Fitting a nanobody to the mixed surface of PqqD

A surface that mixes oily side chains with charges of both signs poses an awkward chemical problem: a binder has to cover the nonpolar patches without stripping water from polar groups it cannot pair. Here the surface belonged to coenzyme PQQ synthesis protein D (PqqD) from Pseudonocardiaceae, and the binder was a nanobody. Every structure and binding outcome below was computed, with nothing measured.

Target sequence: MILRLHPEVSTVDTEEAMVLVDQRSGRSWQLNRTGAVLLRTMLAGHSTEEVANQLSHWCAVPRDQAVADVDELINRLRVAGLLTRA

Starting nanobody: QVQLQESGGGLVQAGGSLRLTCALSERTARSYPMGWFRQPPGKEREFVASLLWSSGETHYTDSVKGRFTISRDNAENTLYLQMNSLKTEDTAVYYCAAGPPFAYGNEEDYHYWGQGTQVTVSS

This is the structural model for those sequences.
């Protein structure tokens, strides 16, 4: 699976967060540093399984929980219209 | 599964100090961002402070910077909010919250919430 941001979504890194700005609506979303790393790793072409393994290692949480967390991030971005469709 | 319980609220005079405590039911919750939110009388709930357990990274809303300190105790599985130099404007119900790893200052990010503890600051 290749995850891509919608072409009209831009990202801005700040000291504390990554901000995704949807140019179509003017709305923004904020991710903390961990969320930003997860997103960048997925955008670079890594599988959600690889990203979940990385998260599980970083946060010392069960892999099942890490998988659910990555799925939640993707779902939130998709529902907000920030990702391309296939 | 994850349950959060706040304590330590009460009545305090302006300029005083109070320490809020949030007990976590599960150790895995400590791997995620934790936060304190507050709901002043007649207002919407607002962000106060957050902490990432893994890095120790903290963030504060501007109105509490320098007065409030969020901290953790891994051995006791507990999150704290030390509130110093309290003002009447700090009167609110304070909530402890936990979210997924990407959570930040938006309450919509947080999935697990305590029941709240009342803090009343008298002049």
């Amino acid at each position: 699976m290749i995850l891509r941001l919608h072409p009209e979504v831009s990202t801005v890194d700040t000291e504390e967060a990554m901000v995704l700005v949807d140019q179509r609506s003017g709305r923004s979303w904020q991710l903390n540093r961990t969320g930003a790393v997860l997103l960048r790793t997925m955008l670079a072409g890594h599988s959600t399984e690889e990203v979940a393994n990385q998260l599980s290692h970083w946060c010392a949480v069960p892999r099942d929980q890490a998988v659910a967390d990555v799925d939640e991030l993707i779902n939130r971005l998709r529902v907000a219209g920030l990702l391309t469709r296939a | 599964q994850v349950q959060l319980q706040e304590s330590g609220g009460g009545l305090v005079q302006a300029g005083g100090s109070l320490r809020l405590t949030c007990a976590l039911s599960e150790r895995t919750a400590r791997s995620y961002p934790m936060g304190w939110f507050r709901q002043p009388p007649g207002k919407e709930r607002e962000f106060v402070a957050s902490l990432l357990w893994s890095s120790g990274e903290t963030h504060y809303t501007d109105s509490v910077k320098g007065r409030f300190t969020i901290s953790r105790d891994n051995a006791e599985n507990t999150l704290y909010l030390q509130m110093n130099s309290l003002k009447t404007e700090d009167t609110a119900v304070y909530y402890c919250a936990a979210g997924p790893p990407f959570a930040y200052g938006n309450e919509e990010d947080y999935h697990y919430w305590g029941q709240g503890t009342q803090v009343t600051v008298s002049s």

Numbering runs sequentially along each chain, without an antibody scheme. All substitutions were in the nanobody, and each variant was built on and compared with the incumbent, the best design up to that point. The first incumbent was the starting sequence, which could not be placed on the target with confidence.

Y32F/Y104D was likely a setback. It removed a hydroxyl from CDR1 and traded a CDR3 ring for a carboxylate. Neither complex was modelled reliably, so there were no contacts to explain the result.

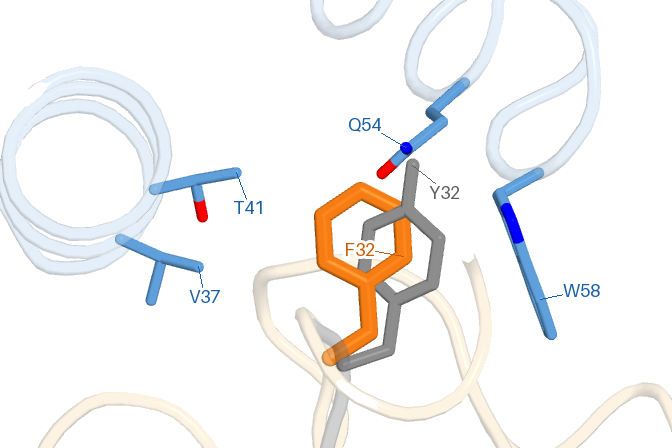
Y32F near target Val37, Thr41, Gln54 and Trp58, with the old binder laid onto the new pose, the old side chain gray, the new one orange and target residues blue. Each close-up shows one of several predicted models, with close polar atoms joined by dashes; the text goes by what most predictions agree on, which may be fewer bonds.

Y32K/F102S was predicted to weaken binding. Aromatic rings in CDR1 and CDR3 gave way to a flexible cation and a small alcohol. Losing that much nonpolar surface may have mattered, but the pose remained uncertain.

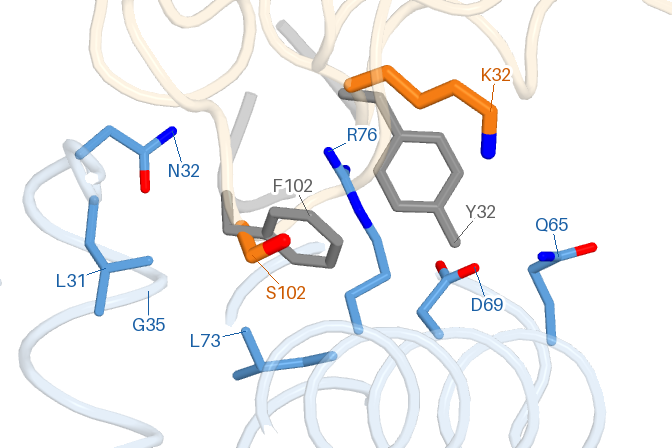
Y32K/F102S with target Leu31, Asn32, Gly35, Asp69 and Leu73.

Owing to A103G, the modelled complex weakened. Glycine removed a methyl group and allowed the CDR3 backbone more freedom, and no dependable pose emerged.

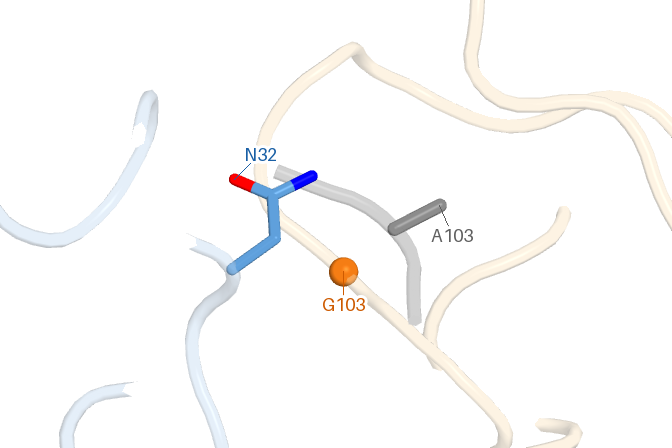
A103G beside target Asn32.

Our model suggested that Y104V hindered recognition of the target. Valine kept this CDR3 position nonpolar but offered neither a ring nor a hydroxyl, and the docking stayed unresolved.

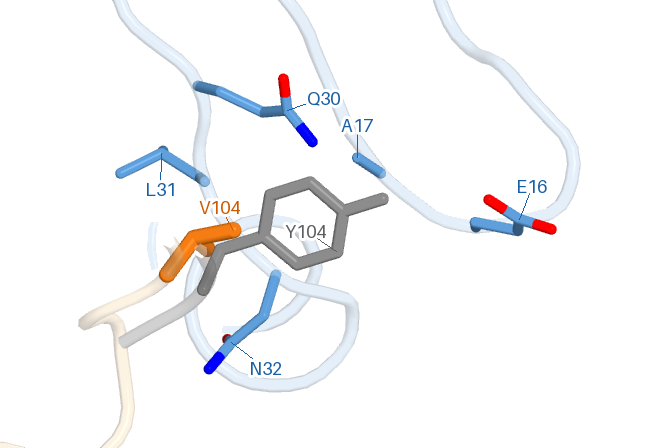
Y104V with target Glu16, Ala17, Gln30, Leu31 and Asn32.

S31M/Y32V was probably a step backward. Two neighbouring CDR1 hydroxyls were lost to nonpolar side chains, without settling where the nanobody sat.

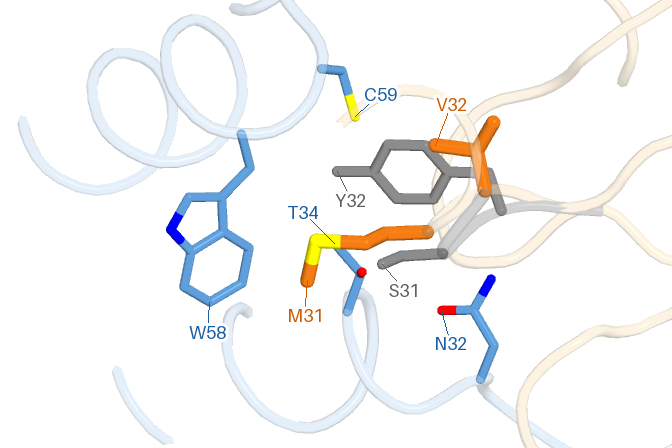
S31M/Y32V near target Asn32, Thr34, Trp58 and Cys59, with the old binder overlaid on the new pose.

S31T/Y104R reduced predicted binding. It paired an extra methyl in CDR1 with a positive charge in CDR3, and their effects could not be separated.

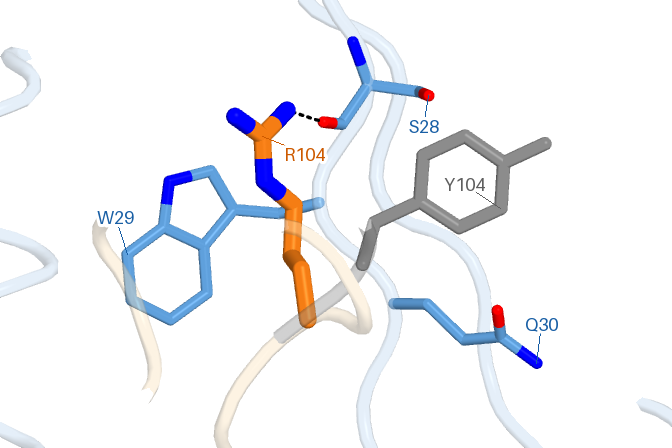
Y104R near target Ser28, Trp29 and Gln30, with the old binder overlaid on the new pose.

With L52Y, the computed complex weakened. CDR2 received a larger, partly polar ring, but there was no trustworthy geometry to show why that hurt.

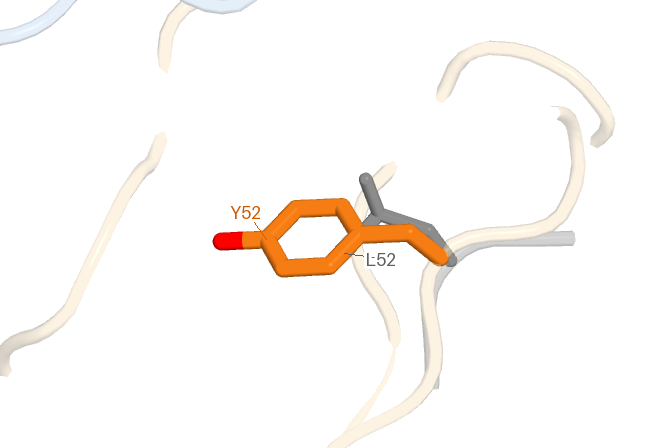
L52Y with the old binder overlaid on the new pose and no target residue close enough to draw.

The model indicated that S31F/F102P impaired recognition. CDR1 gained a ring, while CDR3 lost both a ring and a backbone NH. The binding mode was still undefined.

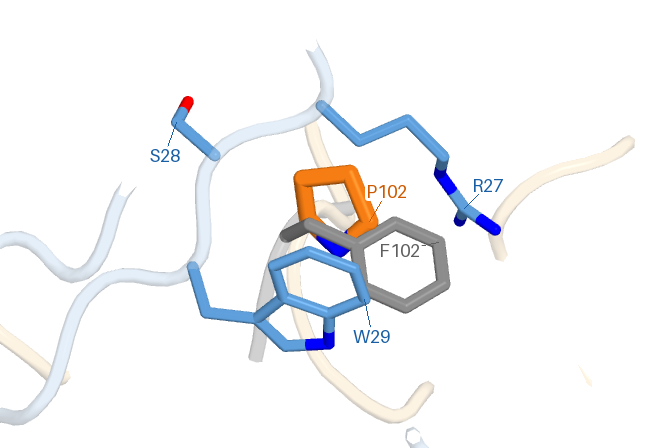
F102P near target Arg27, Ser28 and Trp29, with the old binder overlaid on the new pose.

F102Q was likely a setback. It replaced the CDR3 phenyl ring with a polar amide and changed nothing else, which hinted that the ring was useful, although no credible pose backed that up.

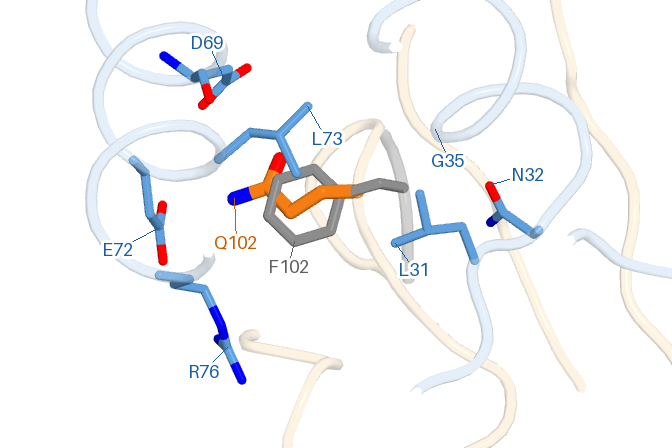
F102Q with target Leu31, Asn32, Gly35, Asp69, Leu73 and Arg76.

S31F/D109Y was expected to weaken binding. It added rings to CDR1 and CDR3 and removed a negative charge, yet the placement stayed ambiguous. The starting sequence remained the incumbent.

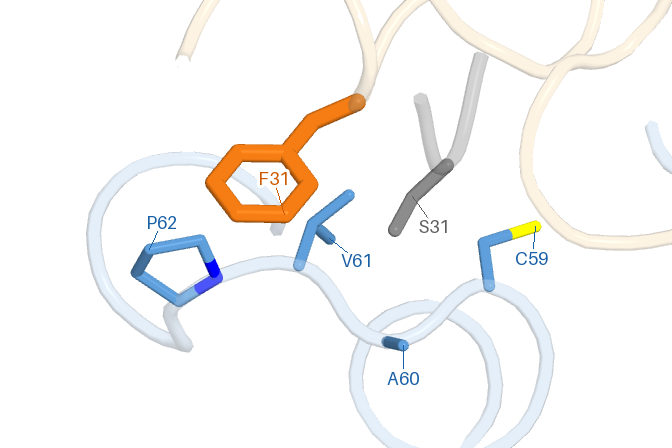
S31F with target Cys59, Ala60, Val61 and Pro62.

Owing to A103L, the predicted complex strengthened. A confident pose appeared, with the nanobody's Leu103 resting against target Leu31 and Arg76. Leucine plausibly reached nonpolar surface that alanine was too short to cover, which would also fit the earlier result with glycine. This variant became the incumbent.

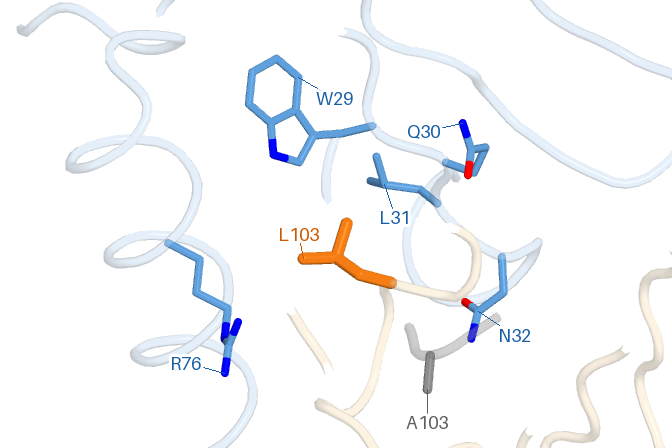
A103L with target Trp29, Gln30, Leu31, Asn32 and Arg76.

Our model suggested that E57P/L103S severely hindered recognition. In the incumbent, CDR2 Glu57 had lain against target Asn32 and Arg33 and hydrogen bonded to the Arg33 backbone, while Leu103 supplied its nonpolar contact. Proline could not make that side-chain bond, and serine was small and polar. The pose became unreliable again, and either change could have been responsible.

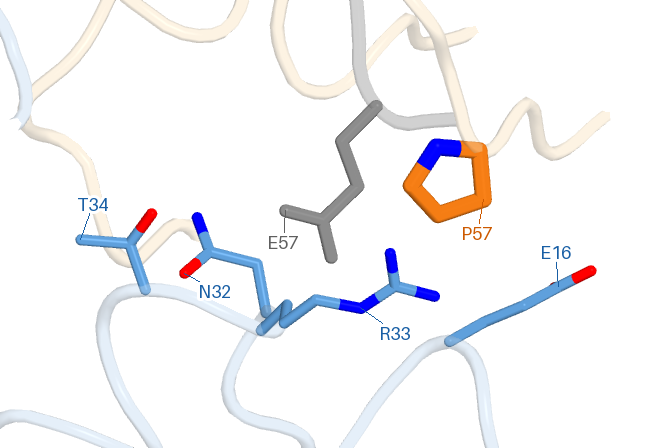
E57P with target Glu16, Asn32, Arg33 and Thr34.

P33T/H111D was likely a large improvement. At CDR1 position 33, threonine only grazed target Asn32, as proline had. In CDR3, His111 had touched and hydrogen bonded to target Arg76, whereas Asp111 formed a salt bridge with it. The nanobody's Asp109 gave up its own bridge to that arginine, and its Pro100 picked up contact with target Glu72. A better-placed counterion was the obvious explanation, but a change in CDR1 shape could have contributed. Both substitutions were carried forward.

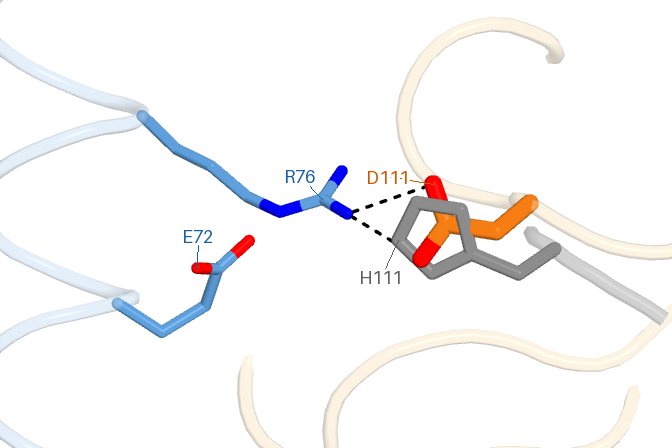
H111D with target Glu72 and Arg76.

Y104F had essentially no effect on predicted binding. Like tyrosine, phenylalanine lay against target Ala17, Gln30, Leu31 and Asn32 and kept a main-chain hydrogen bond with Gln30. The hydroxyl therefore seemed dispensable in this background, and the incumbent kept Tyr104.

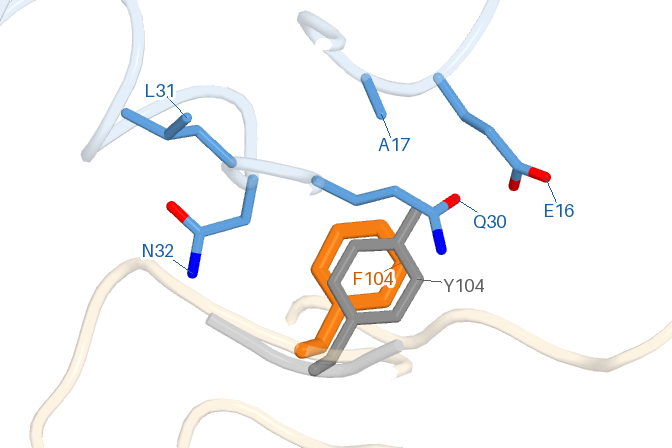
Y104F with target Glu16, Ala17, Gln30, Leu31 and Asn32.

With R30S/E57Q, the modelled complex held about as well as before. CDR1 Arg30 had formed a salt bridge with target Asp69, while serine made no lasting contact. Gln57 kept the packing and backbone hydrogen bond at target Arg33, as an amide can, but left target Asn32. That asparagine instead gained a hydrogen bond from the nanobody's Thr33 and contacts with its Leu52 and His59. Either the two charges mattered little or the new contacts compensated. The incumbent stayed.

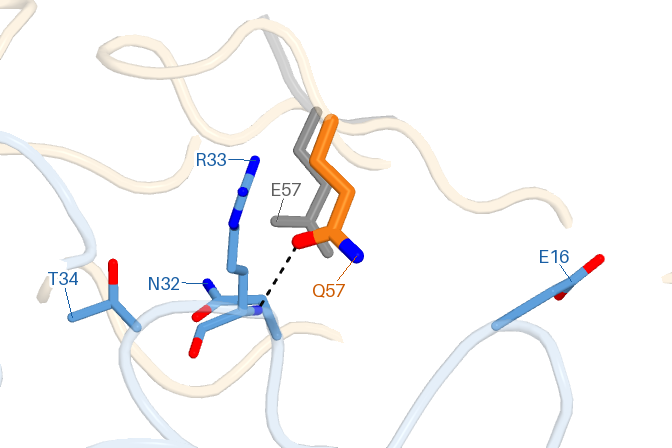
E57Q with target Glu16, Asn32, Arg33 and Thr34.

The model indicated that F102V/D111L strongly impaired recognition. Phe102 had spread across target Thr34, Gly35, Leu38, Asp69 and Leu73. Valine preserved the main-chain hydrogen bond with target Asn32 but, of those five, reached only Gly35 and Leu73. Leu111 merely brushed target Arg76, where aspartate had paired with its charge. A new contact between the nanobody's Ser54 and target Cys59 did not make up the difference. An underfilled hollow and a lost salt bridge were both plausible causes.

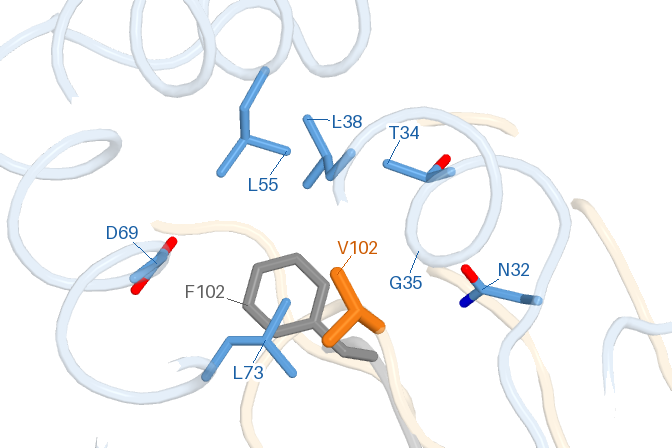
F102V with target Asn32, Thr34, Gly35, Leu38, Leu55, Asp69 and Leu73.

P100D/Y110E was likely an improvement. In CDR3, Pro100 had touched target Glu72 and Arg76. Asp100 left the glutamate and added a salt bridge to the arginine, giving it a second acidic partner. Position 110 had no persistent target contact as either tyrosine or glutamate. Elsewhere, the nanobody's Leu52 settled against target Thr34 and its Glu57 hydrogen bonded to that threonine's side chain and backbone, while its Asp109 lost a backbone bond to target Arg76. The contacts pointed toward Asp100, but it was not tested alone. This pair joined the incumbent.

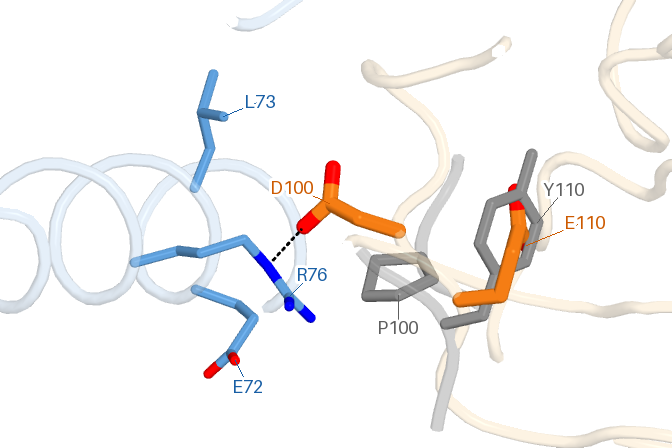
P100D/Y110E with target Glu72, Leu73 and Arg76.

L103Y/Y104R was predicted to weaken binding sharply. In the incumbent, Leu103 had packed against target Trp29 and Leu31, and Tyr104 had covered target Ala17, Gln30, Leu31 and Asn32 while hydrogen bonding to Gln30. After the change, the nanobody could no longer be placed reliably. Tyrosine may have been too bulky at 103, or arginine a poor replacement for the ring at 104, and the pair could not distinguish these possibilities.

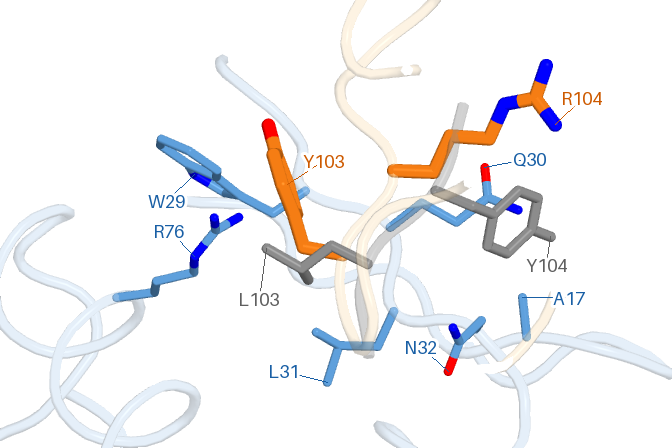
L103Y/Y104R with target Ala17, Trp29, Gln30, Leu31, Asn32 and Arg76.

The best design overall therefore carried P33T/P100D/A103L/Y110E/H111D. It had a confidently modelled interface and was predicted to bind far better than the starting nanobody.

Final nanobody: QVQLQESGGGLVQAGGSLRLTCALSERTARSYTMGWFRQPPGKEREFVASLLWSSGETHYTDSVKGRFTISRDNAENTLYLQMNSLKTEDTAVYYCAAGDPFLYGNEEDEDYWGQGTQVTVSS

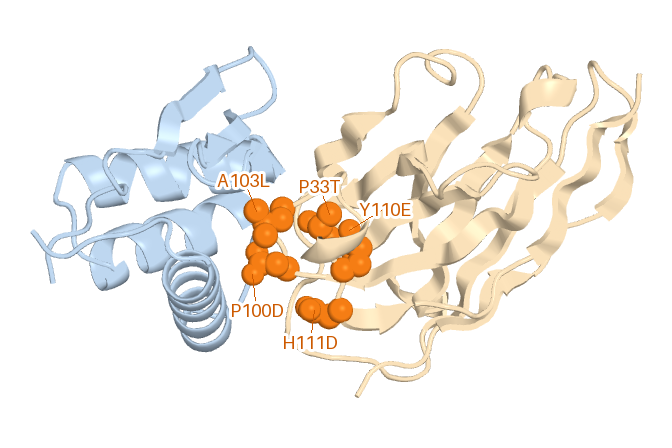
The whole final complex, with the target pale blue, the binder pale orange and side chains that differ from the start as orange spheres.

The predictions favored a nonpolar CDR3 core spanning the target's strand and helices. Binder position 102 suited a large aromatic: Phe102 lay among target Thr34, Gly35, Leu38, Leu55, Asp69 and Leu73, with its backbone bonded to that of Asn32. Position 103 favored leucine against target Trp29 and Leu31, the only gain traced to a single substitution. Position 104 accepted tyrosine or phenylalanine over target Ala17 and the stretch from Gln30 to Asn32.

Around that core, the models favored aspartates at binder positions 100 and 111 facing target Arg76, although each arrived with a companion substitution. The binder's Asp109 ended up paired with target Arg27. Position 57 suited a hydrogen-bond acceptor near the target Arg33 backbone, apparently with or without a charge. The changes to avoid were shrinking Phe102 or making it polar, putting very small residues or tyrosine at 103, removing the ring at 104, and leaving target Arg76 short of acidic partners, with the caveat that much of this evidence came from paired substitutions or uncertain poses.